The target was a dual specificity phosphatase catalytic domain-containing protein from Symmachiella.

Target (residues named without a prefix): MREVIPGWLWIANTRAANDISSVLSEGVTAVIDLAIEEPVIVYPRDIIYCRLPLIDGEGNSPKLINMAIDLAATCLTDRTRLLIRCSAGMSRSPMIAAAAMARVRKIPLEEALTEVAKGAPHDISPGIWMEVEQALQLRTSLK

Starting antibody Fv (heavy chain H:, light chain L:, each numbered sequentially): VH: QVQLKQSDAELVKPGASVKISCKASGYFFPSTVFHWVKQKPEQGLDWIGYIDPYNGFTKYNEKFKDKVTLTADKSSSTASMHLNSLTSEDSAVYFCKRGDSRTAYWGQGTTLTVSS VL: DILMTQSHKFMSTSVGDRVSITCKASQDVYKSLAWYQQKPGRSPKVLIYSASSRATGVPDRFTGSGSGTDFTLTISNVQSEDLTDYFCQQSDDGLATFGVGTKLELK

The two are predicted to dock like this:
Amino acid sequence: MREVIPGWLWIANTRAANDISSVLSEGVTAVIDLAIEEPVIVYPRDIIYCRLPLIDGEGNSPKLINMAIDLAATCLTDRTRLLIRCSAGMSRSPMIAAAAMARVRKIPLEEALTEVAKGAPHDISPGIWMEVEQALQLRTSLK
Amino acid sequence: QVQLKQSDAELVKPGASVKISCKASGYFFPSTVFHWVKQKPEQGLDWIGYIDPYNGFTKYNEKFKDKVTLTADKSSSTASMHLNSLTSEDSAVYFCKRGDSRTAYWGQGTTLTVSS
Amino acid sequence: DILMTQSHKFMSTSVGDRVSITCKASQDVYKSLAWYQQKPGRSPKVLIYSASSRATGVPDRFTGSGSGTDFTLTISNVQSEDLTDYFCQQSDDGLATFGVGTKLELK
């Protein structure tokens, strides 16, 4: 698993997320599971575990995307040690992490993605990119 | 459609340097990293490294780190590999590849011949 | 460093047969494993991604299986165009580490 914000935010693929002892040894207390295609992970009962399953591509509800962003942003604001995971750790989890960081730090999404993707490979599907941008615009309009 | 078009075959002398380019089209260029792969005749695929065209970050296979420099230019959607101090051991076909296994797309390859 | 081992450099088969090509990772890569086909003078083409997912346009006779360290590409009803090279590649660490390849040839 990879630190995105040292001590506060990690991204993982399925293999790393299933290495529960390593996840716990980093001090993670909350996990957002975006991997629609993967089985749920059984963490200790005191770990906040929330499954918000996203398709790596088109077809996601804006509400579900915004729930994932909102939960991630709340964790960052409240200083909860958060792991965001998807299947490969290269598309959905970087995008949700970037969107949450952009909201919390009040910076453009592209700048936040630069920070999130720093030092690691990414392969962001155009569909998830477009739907995250659209979800953020819709949320702004509704407020 | 995604396309990766690589530069033409090169014939160079030992000790020279060369630049092999890979021009991308049909997708948002910064959305994924670019991998570079070496293949000698009748041999396997040897991973060289990747570049993140969004932030310029590079990662190299240890055995290529002193031979290769990777760059990317967002304005032209082009990733480039610079090889220095060429020897006959550098004669190979070089591929660019975008993305991981799900989205893997390969350039057509660039043949480099180092001949005295 | 993760090493990918394809134990058979060459495998002999006949048209119509079923053949299985194996690949072993030196450590757990879960399902971050791809299979590529490469014909002479061509770039590699993805057949299978995520260990078992068939890429678009790939015939049903190609099947990927395995997880963790041991992976198999199975070709049922081998066709003459299938007599070429096959490579596995892992990406669990974000790198692109390849096996040495297996050449499938006519018995």

Nothing was measured: every structure and outcome here is a computed prediction.

The first variant combined H:F57L and L:D92Q. H:Phe57 had rested against Gly119, while L:Asp92 had hydrogen-bonded to Asn13 and formed a salt bridge with Arg15. With these mutations, the binder was predicted to hold the target far less firmly, and the starting Fv remained the working design. No reliable pose emerged to show which mutation was responsible.

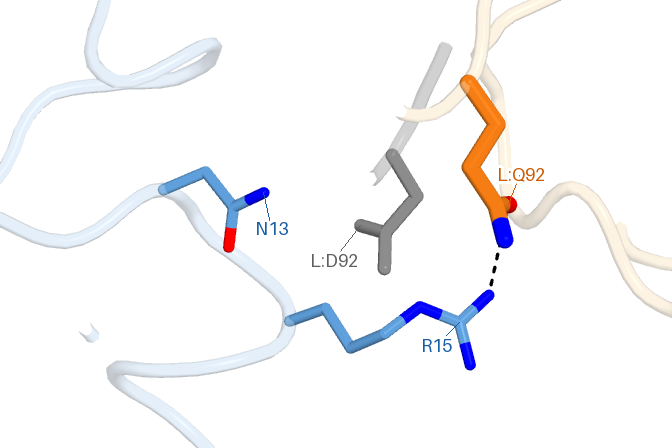
L:D92Q, with the old side chain in gray, the new one in orange and target residues Asn13 and Arg15 in blue. Each close-up shows one of several predicted models, with close polar atoms joined by dashes; only those that persist from model to model count as bonds in the text.

Next came H:F28Y and H:V33L. H:Phe28 had lain against Trp129, and H:Val33 had touched Pro121 and shared a backbone hydrogen bond with His122. Under this variant, the modelled interaction was favoured, and it became the working design. H:Tyr28 kept the Trp129 contact and added a hydrogen bond to Glu110. H:Leu33 packed against His122 and Asp123, its backbone now bonding to Asp123, while H:Tyr27 and H:Thr32 gained contact with Pro126. The added hydroxyl, the longer aliphatic side chain or both may have seated CDR-H1 more snugly.

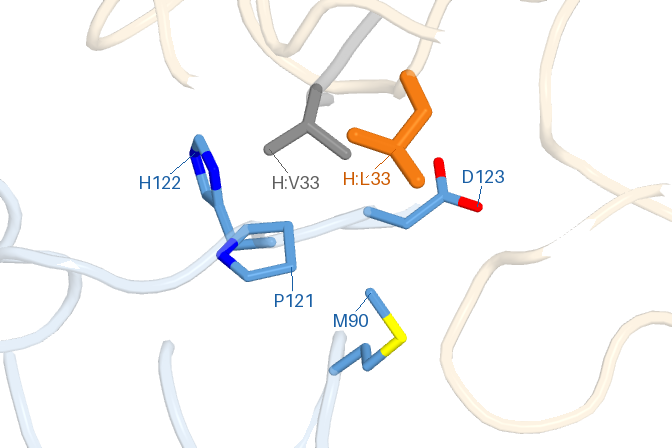
H:V33L beside target residues Met90, Pro121, His122 and Asp123.

H:Y28F was then paired with H:N55S. H:Tyr28 had contacted Glu110 and Trp129, and H:Asn55 had hydrogen-bonded to the backbone of Ala117 and Ala120. For this pair, predicted binding suffered, and neither mutation was kept. H:Phe28 retained only Trp129, H:Ser55 made no lasting contact, and H:Asp52 lost contacts with His122. Phenylalanine lacks the hydroxyl and serine was probably too short to reach the target backbone, so either loss could have mattered.

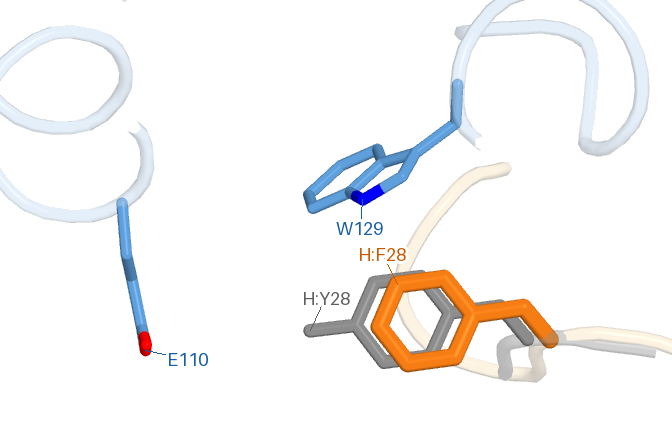
H:Y28F beside target residues Glu110 and Trp129.

Another variant carried H:L33V, H:Y54V and L:D92L. H:Leu33 had contacted His122 and Asp123, and L:Asp92 had paired with Arg15. H:Tyr54 had hydrogen-bonded to Thr114 and the Glu110 backbone while lying against Leu113, Thr114, His122 and Trp129. With these mutations, the modelled binder held the target far less firmly, and the set was dropped. The pose shifted: H:Val33 returned to Pro121 and His122, H:Val54 reached only Thr114 and His122, and H:Tyr28 lost its hydrogen bond to Glu110. L:Leu92 lay against Arg15. Shrinking two heavy-chain side chains together may have unsettled the fit.

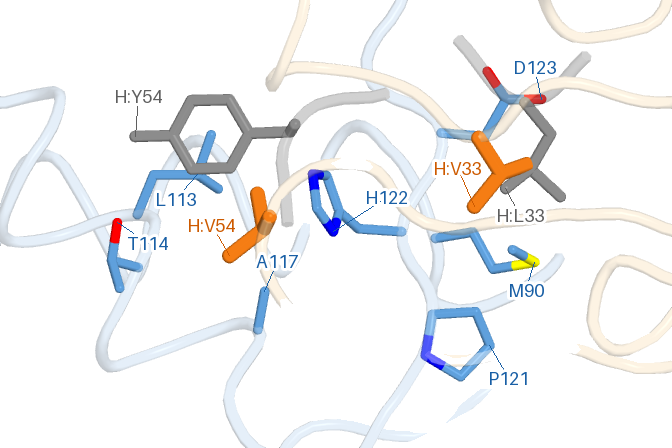
H:Y54V and H:L33V with target residues including Leu113, Thr114, Pro121, His122 and Asp123.

L:K31R altered a lysine that had no persistent contact with the target. Under this variant, the predicted interaction was essentially unaffected, so the lysine stayed. L:Arg31 hydrogen-bonded to the Glu37 backbone and touched Glu38, but L:Tyr30 lost its own hold on Glu38. One contact with this acidic loop seems to have been traded for another.

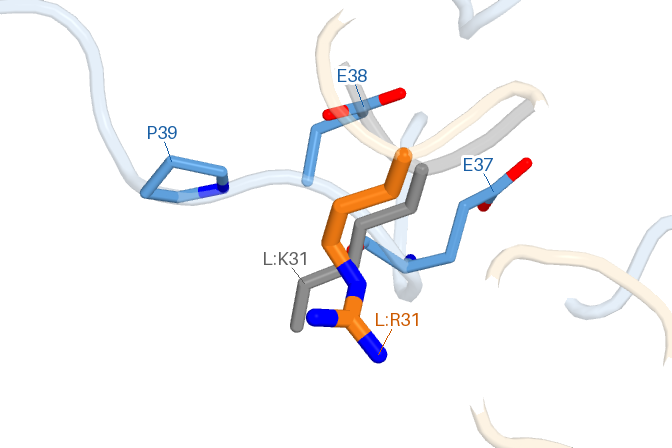
L:K31R near target residues Glu37, Glu38 and Pro39, with the old binder superimposed on the new pose.

H:Y28I, H:Y54L and L:D93Y followed. Both tyrosines had contacted Glu110 and Trp129, with H:Tyr54 also covering Leu113, Thr114 and His122, whereas L:Asp93 had only grazed Met90. As for this trio, computed binding was about the same, and the working design stood. H:Ile28 lay against Trp129 and Met130, H:Leu54 touched only Leu113, and L:Tyr93 hydrogen-bonded to Asn13 and Arg15. The new light-chain bonds may have offset those lost by the heavy chain.

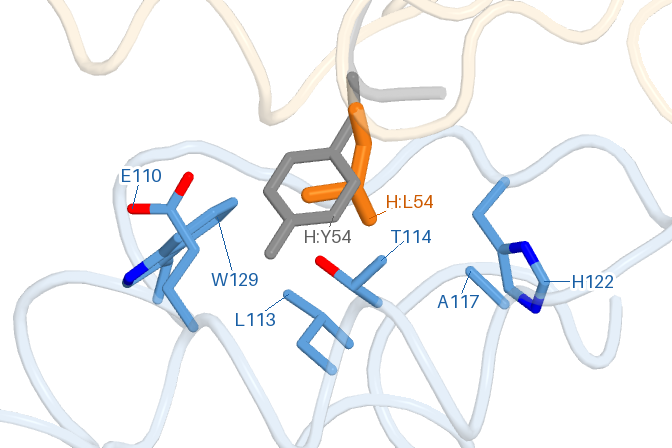
H:Y54L with target residues including Glu110, Leu113, Thr114 and Trp129.

H:Y54L appeared again, now with H:Y50E. H:Tyr50 had rested on Pro121, and H:Tyr54 had spanned Glu110, Leu113, Thr114, His122 and Trp129. With this pair, the binder was expected to hold the target much less firmly, and both mutations were discarded. In a shifted pose, H:Glu50 found no stable partner and H:Leu54 touched Thr114 and His122. Since H:Y54L had been tolerated in other company, the likelier cause was the charged glutamate, a poor substitute for an aromatic ring against proline.

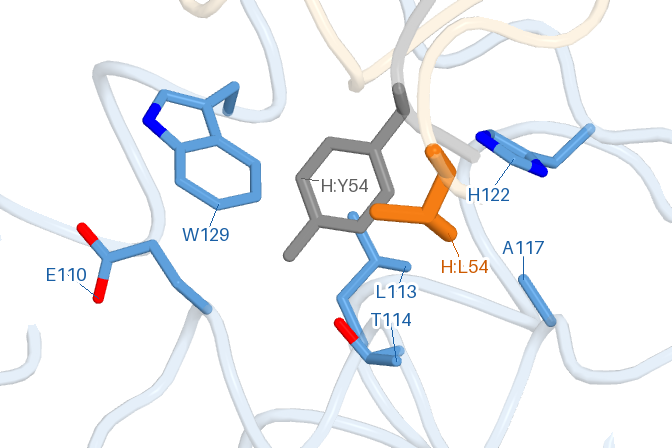
H:Y54L with target residues including Leu113, Thr114, Ala117 and His122.

The next variant combined H:P30Y, H:D52E and H:R102N. H:Pro30 had brushed His122, H:Asp52 had hydrogen-bonded to that histidine's side chain and backbone, and H:Arg102 had bonded to the Asp56 backbone. Under this variant, interaction was strongly disfavoured in the prediction, and nothing was carried forward. The binder could not be placed reliably, leaving no contacts to explain the loss. A change in loop shape or in the reach of either polar side chain could have contributed.

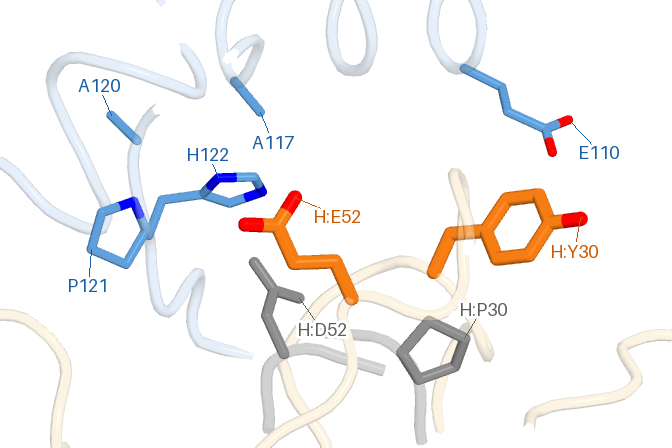
H:D52E and H:P30Y with target residues including Glu110, Pro121 and His122.

H:Y50E and H:F57L were then tried together. H:Tyr50 had touched Pro121, and H:Phe57 had covered Gly119, Ala120 and Pro121. In this case, predicted binding suffered badly, and the working design was unchanged. No dependable pose was found. This glycine–alanine–proline stretch offers backbone and small nonpolar surfaces, which plausibly suit the two flat rings that were removed.

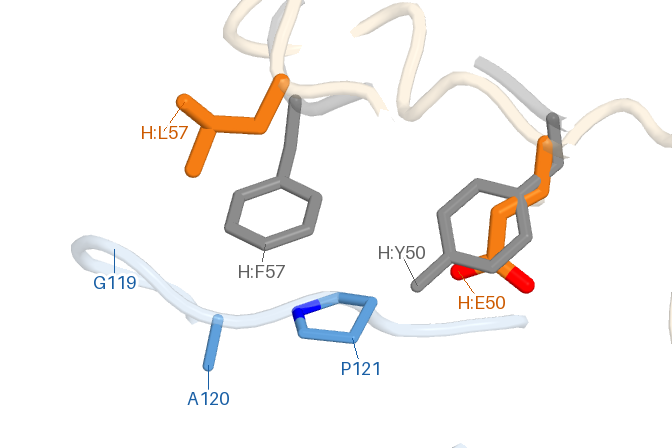
H:F57L and H:Y50E beside target residues Gly119, Ala120 and Pro121.

H:T32S, H:N55D and H:F57Y came next. H:Thr32 had touched Pro126, H:Asn55 had bonded to the backbone of Ala117 and Ala120, and H:Phe57 had lain along Gly119 to Pro121. With these mutations, the binder's predicted hold was far weaker, and they were set aside. The pose was too uncertain to interpret. One possibility is that aspartate, unlike asparagine, could not donate hydrogen bonds to backbone carbonyls, though that mutation was not tested alone.

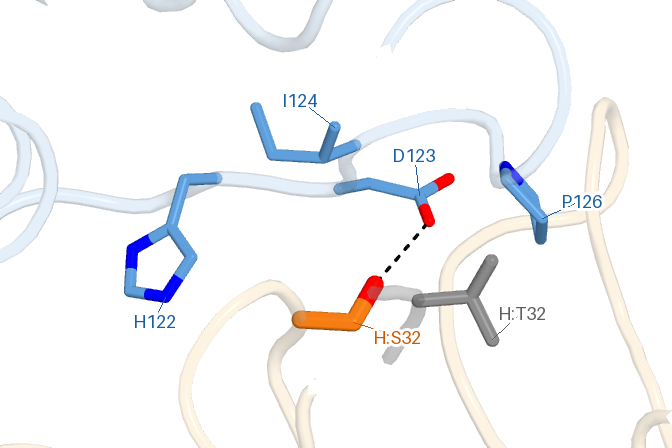
H:T32S near target residues His122, Asp123, Ile124 and Pro126.

H:Y27F was paired with L:V29F. H:Tyr27 had leaned on Pro126, and L:Val29 had made only glancing contact with Arg15. Under this variant, the computed interaction was heavily disfavoured, so neither mutation was retained. No trustworthy pose resulted, and the modest earlier contacts did not explain so large a loss.

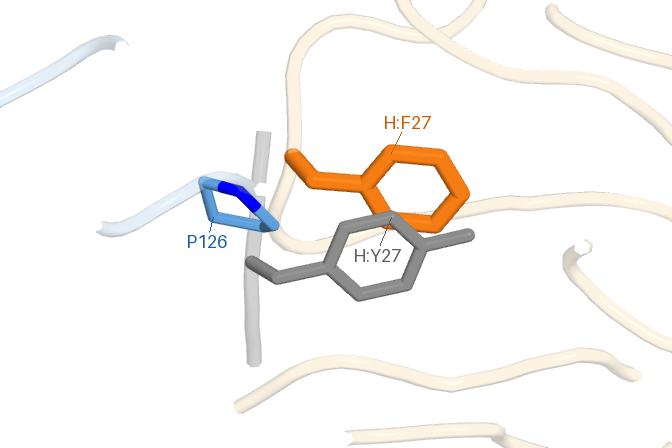
H:Y27F beside target residue Pro126.

A further variant brought together H:Y28K, H:L33F and H:Y50F. H:Tyr28 had engaged Glu110 and Trp129, H:Leu33 had sat against His122 and Asp123, and H:Tyr50 had met Pro121. For this set, modelled binding suffered greatly, and the working design stayed as it was. The binder's placement was unresolved. Phenylalanine may have been too bulky in place of H:Leu33, but that effect could not be separated from the loss of either tyrosine.

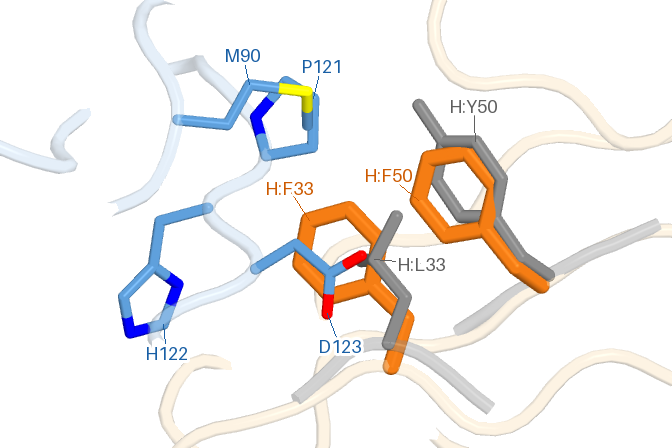
H:L33F and H:Y50F superimposed on the working design's pose, near target residues Met90, Pro121, His122 and Asp123.

L:D92L was then made alone, replacing the aspartate that had formed a salt bridge with Arg15. With L:D92L, the binder was predicted to hold the target more firmly, and this became the working design. L:Leu92 packed against Arg15 and hydrogen-bonded through its backbone to Asn13. Elsewhere, H:Leu33 reached Met90 and H:Arg102 gained Ile55 and the Glu58 backbone, although L:Tyr30 lost Glu38. Nonpolar packing along the arginine, together with these adjustments, apparently outweighed the charge pair. The earlier loss in the variant containing L:D92L therefore probably involved its two valine mutations.

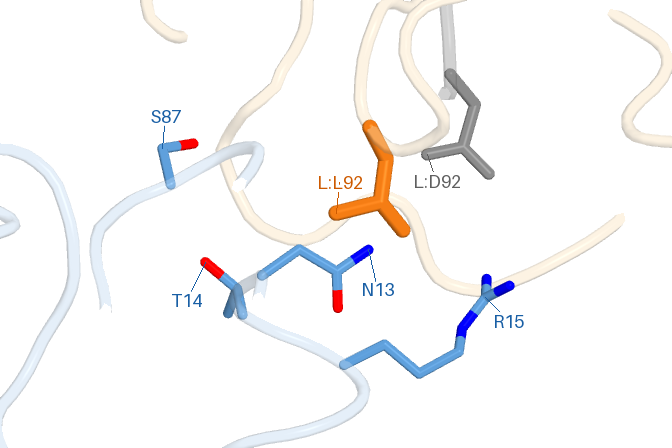
L:D92L beside target residues Asn13, Thr14, Arg15 and Ser87.

H:S31H, H:F57Y and H:D100Y were introduced on that background. H:Ser31 had bonded to the Ile124 backbone and touched Trp129, H:Phe57 had covered Gly119 to Pro121, and H:Asp100 had scarcely reached Asp123 and Ser125. Under this variant, the predicted interaction was favoured, and all three mutations were kept. H:His31 preserved the backbone pairing with Ile124, hydrogen-bonded to Glu110 and nestled against Leu113, Ile124 and Trp129, while H:Tyr28 lost its Trp129 contact. H:Tyr57 covered the same stretch as the phenylalanine. H:Tyr100 hydrogen-bonded to Asp56 and lay against Asp123, also bonding to it through its own backbone. Fuller packing by the histidine and removal of a negative charge near two target aspartates were both plausible contributors, though neither was isolated.

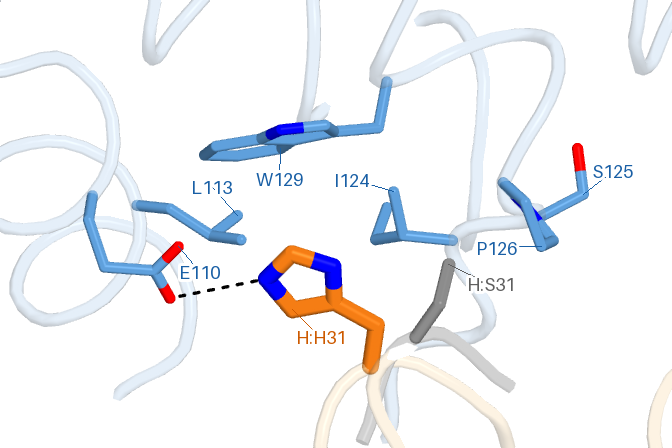
H:S31H with target residues including Glu110, Leu113, Ile124 and Trp129.

That variant was the best overall, with predicted binding far better than that of the starting Fv. It carried H:F28Y, H:S31H, H:V33L, H:F57Y, H:D100Y and L:D92L.

Final design: VH: QVQLKQSDAELVKPGASVKISCKASGYYFPHTLFHWVKQKPEQGLDWIGYIDPYNGYTKYNEKFKDKVTLTADKSSSTASMHLNSLTSEDSAVYFCKRGYSRTAYWGQGTTLTVSS VL: DILMTQSHKFMSTSVGDRVSITCKASQDVYKSLAWYQQKPGRSPKVLIYSASSRATGVPDRFTGSGSGTDFTLTISNVQSEDLTDYFCQQSLDGLATFGVGTKLELK

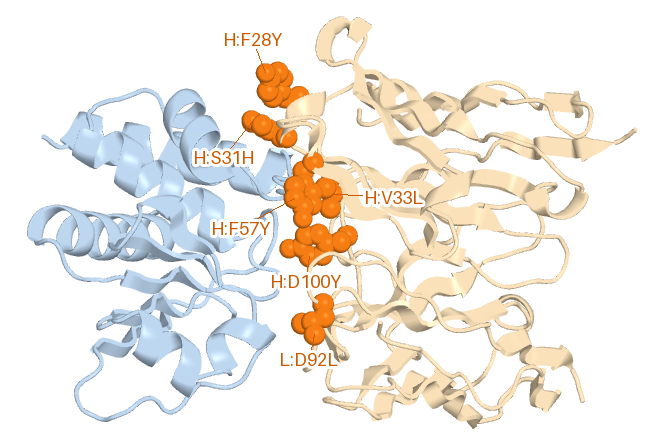
The whole final complex, with the target in pale blue, the binder in pale orange and the side chains that differ from the start as orange spheres.

The predictions favoured a heavy chain fitted closely along the target's Gly119–Ser125 loop and the neighbouring Glu110–Ala117 helix. That meant aromatic rings at H:50 and H:57 over Gly119 to Pro121, a medium-sized aliphatic residue at H:33 against Met90 and Asp123, and short polar residues, H:Asp52 and H:Asn55, bonding to target backbone. Rings able to both pack and hydrogen-bond suited H:31 and H:54 near Glu110, and H:100 near Asp56. H:28 and H:54 did, however, tolerate aliphatic replacements in one combination. On the light chain, the predictions preferred leucine to aspartate at L:92 against Arg15, which L:Tyr30 and L:Asp93 also contacted, while arginine at L:31 offered no clear gain.

The predictions argued against glutamate at H:50, leucine at H:57, serine or aspartate at H:55, and valine or phenylalanine in place of H:Leu33. Each of those warnings came from variants with several mutations, so none was established for a single position alone.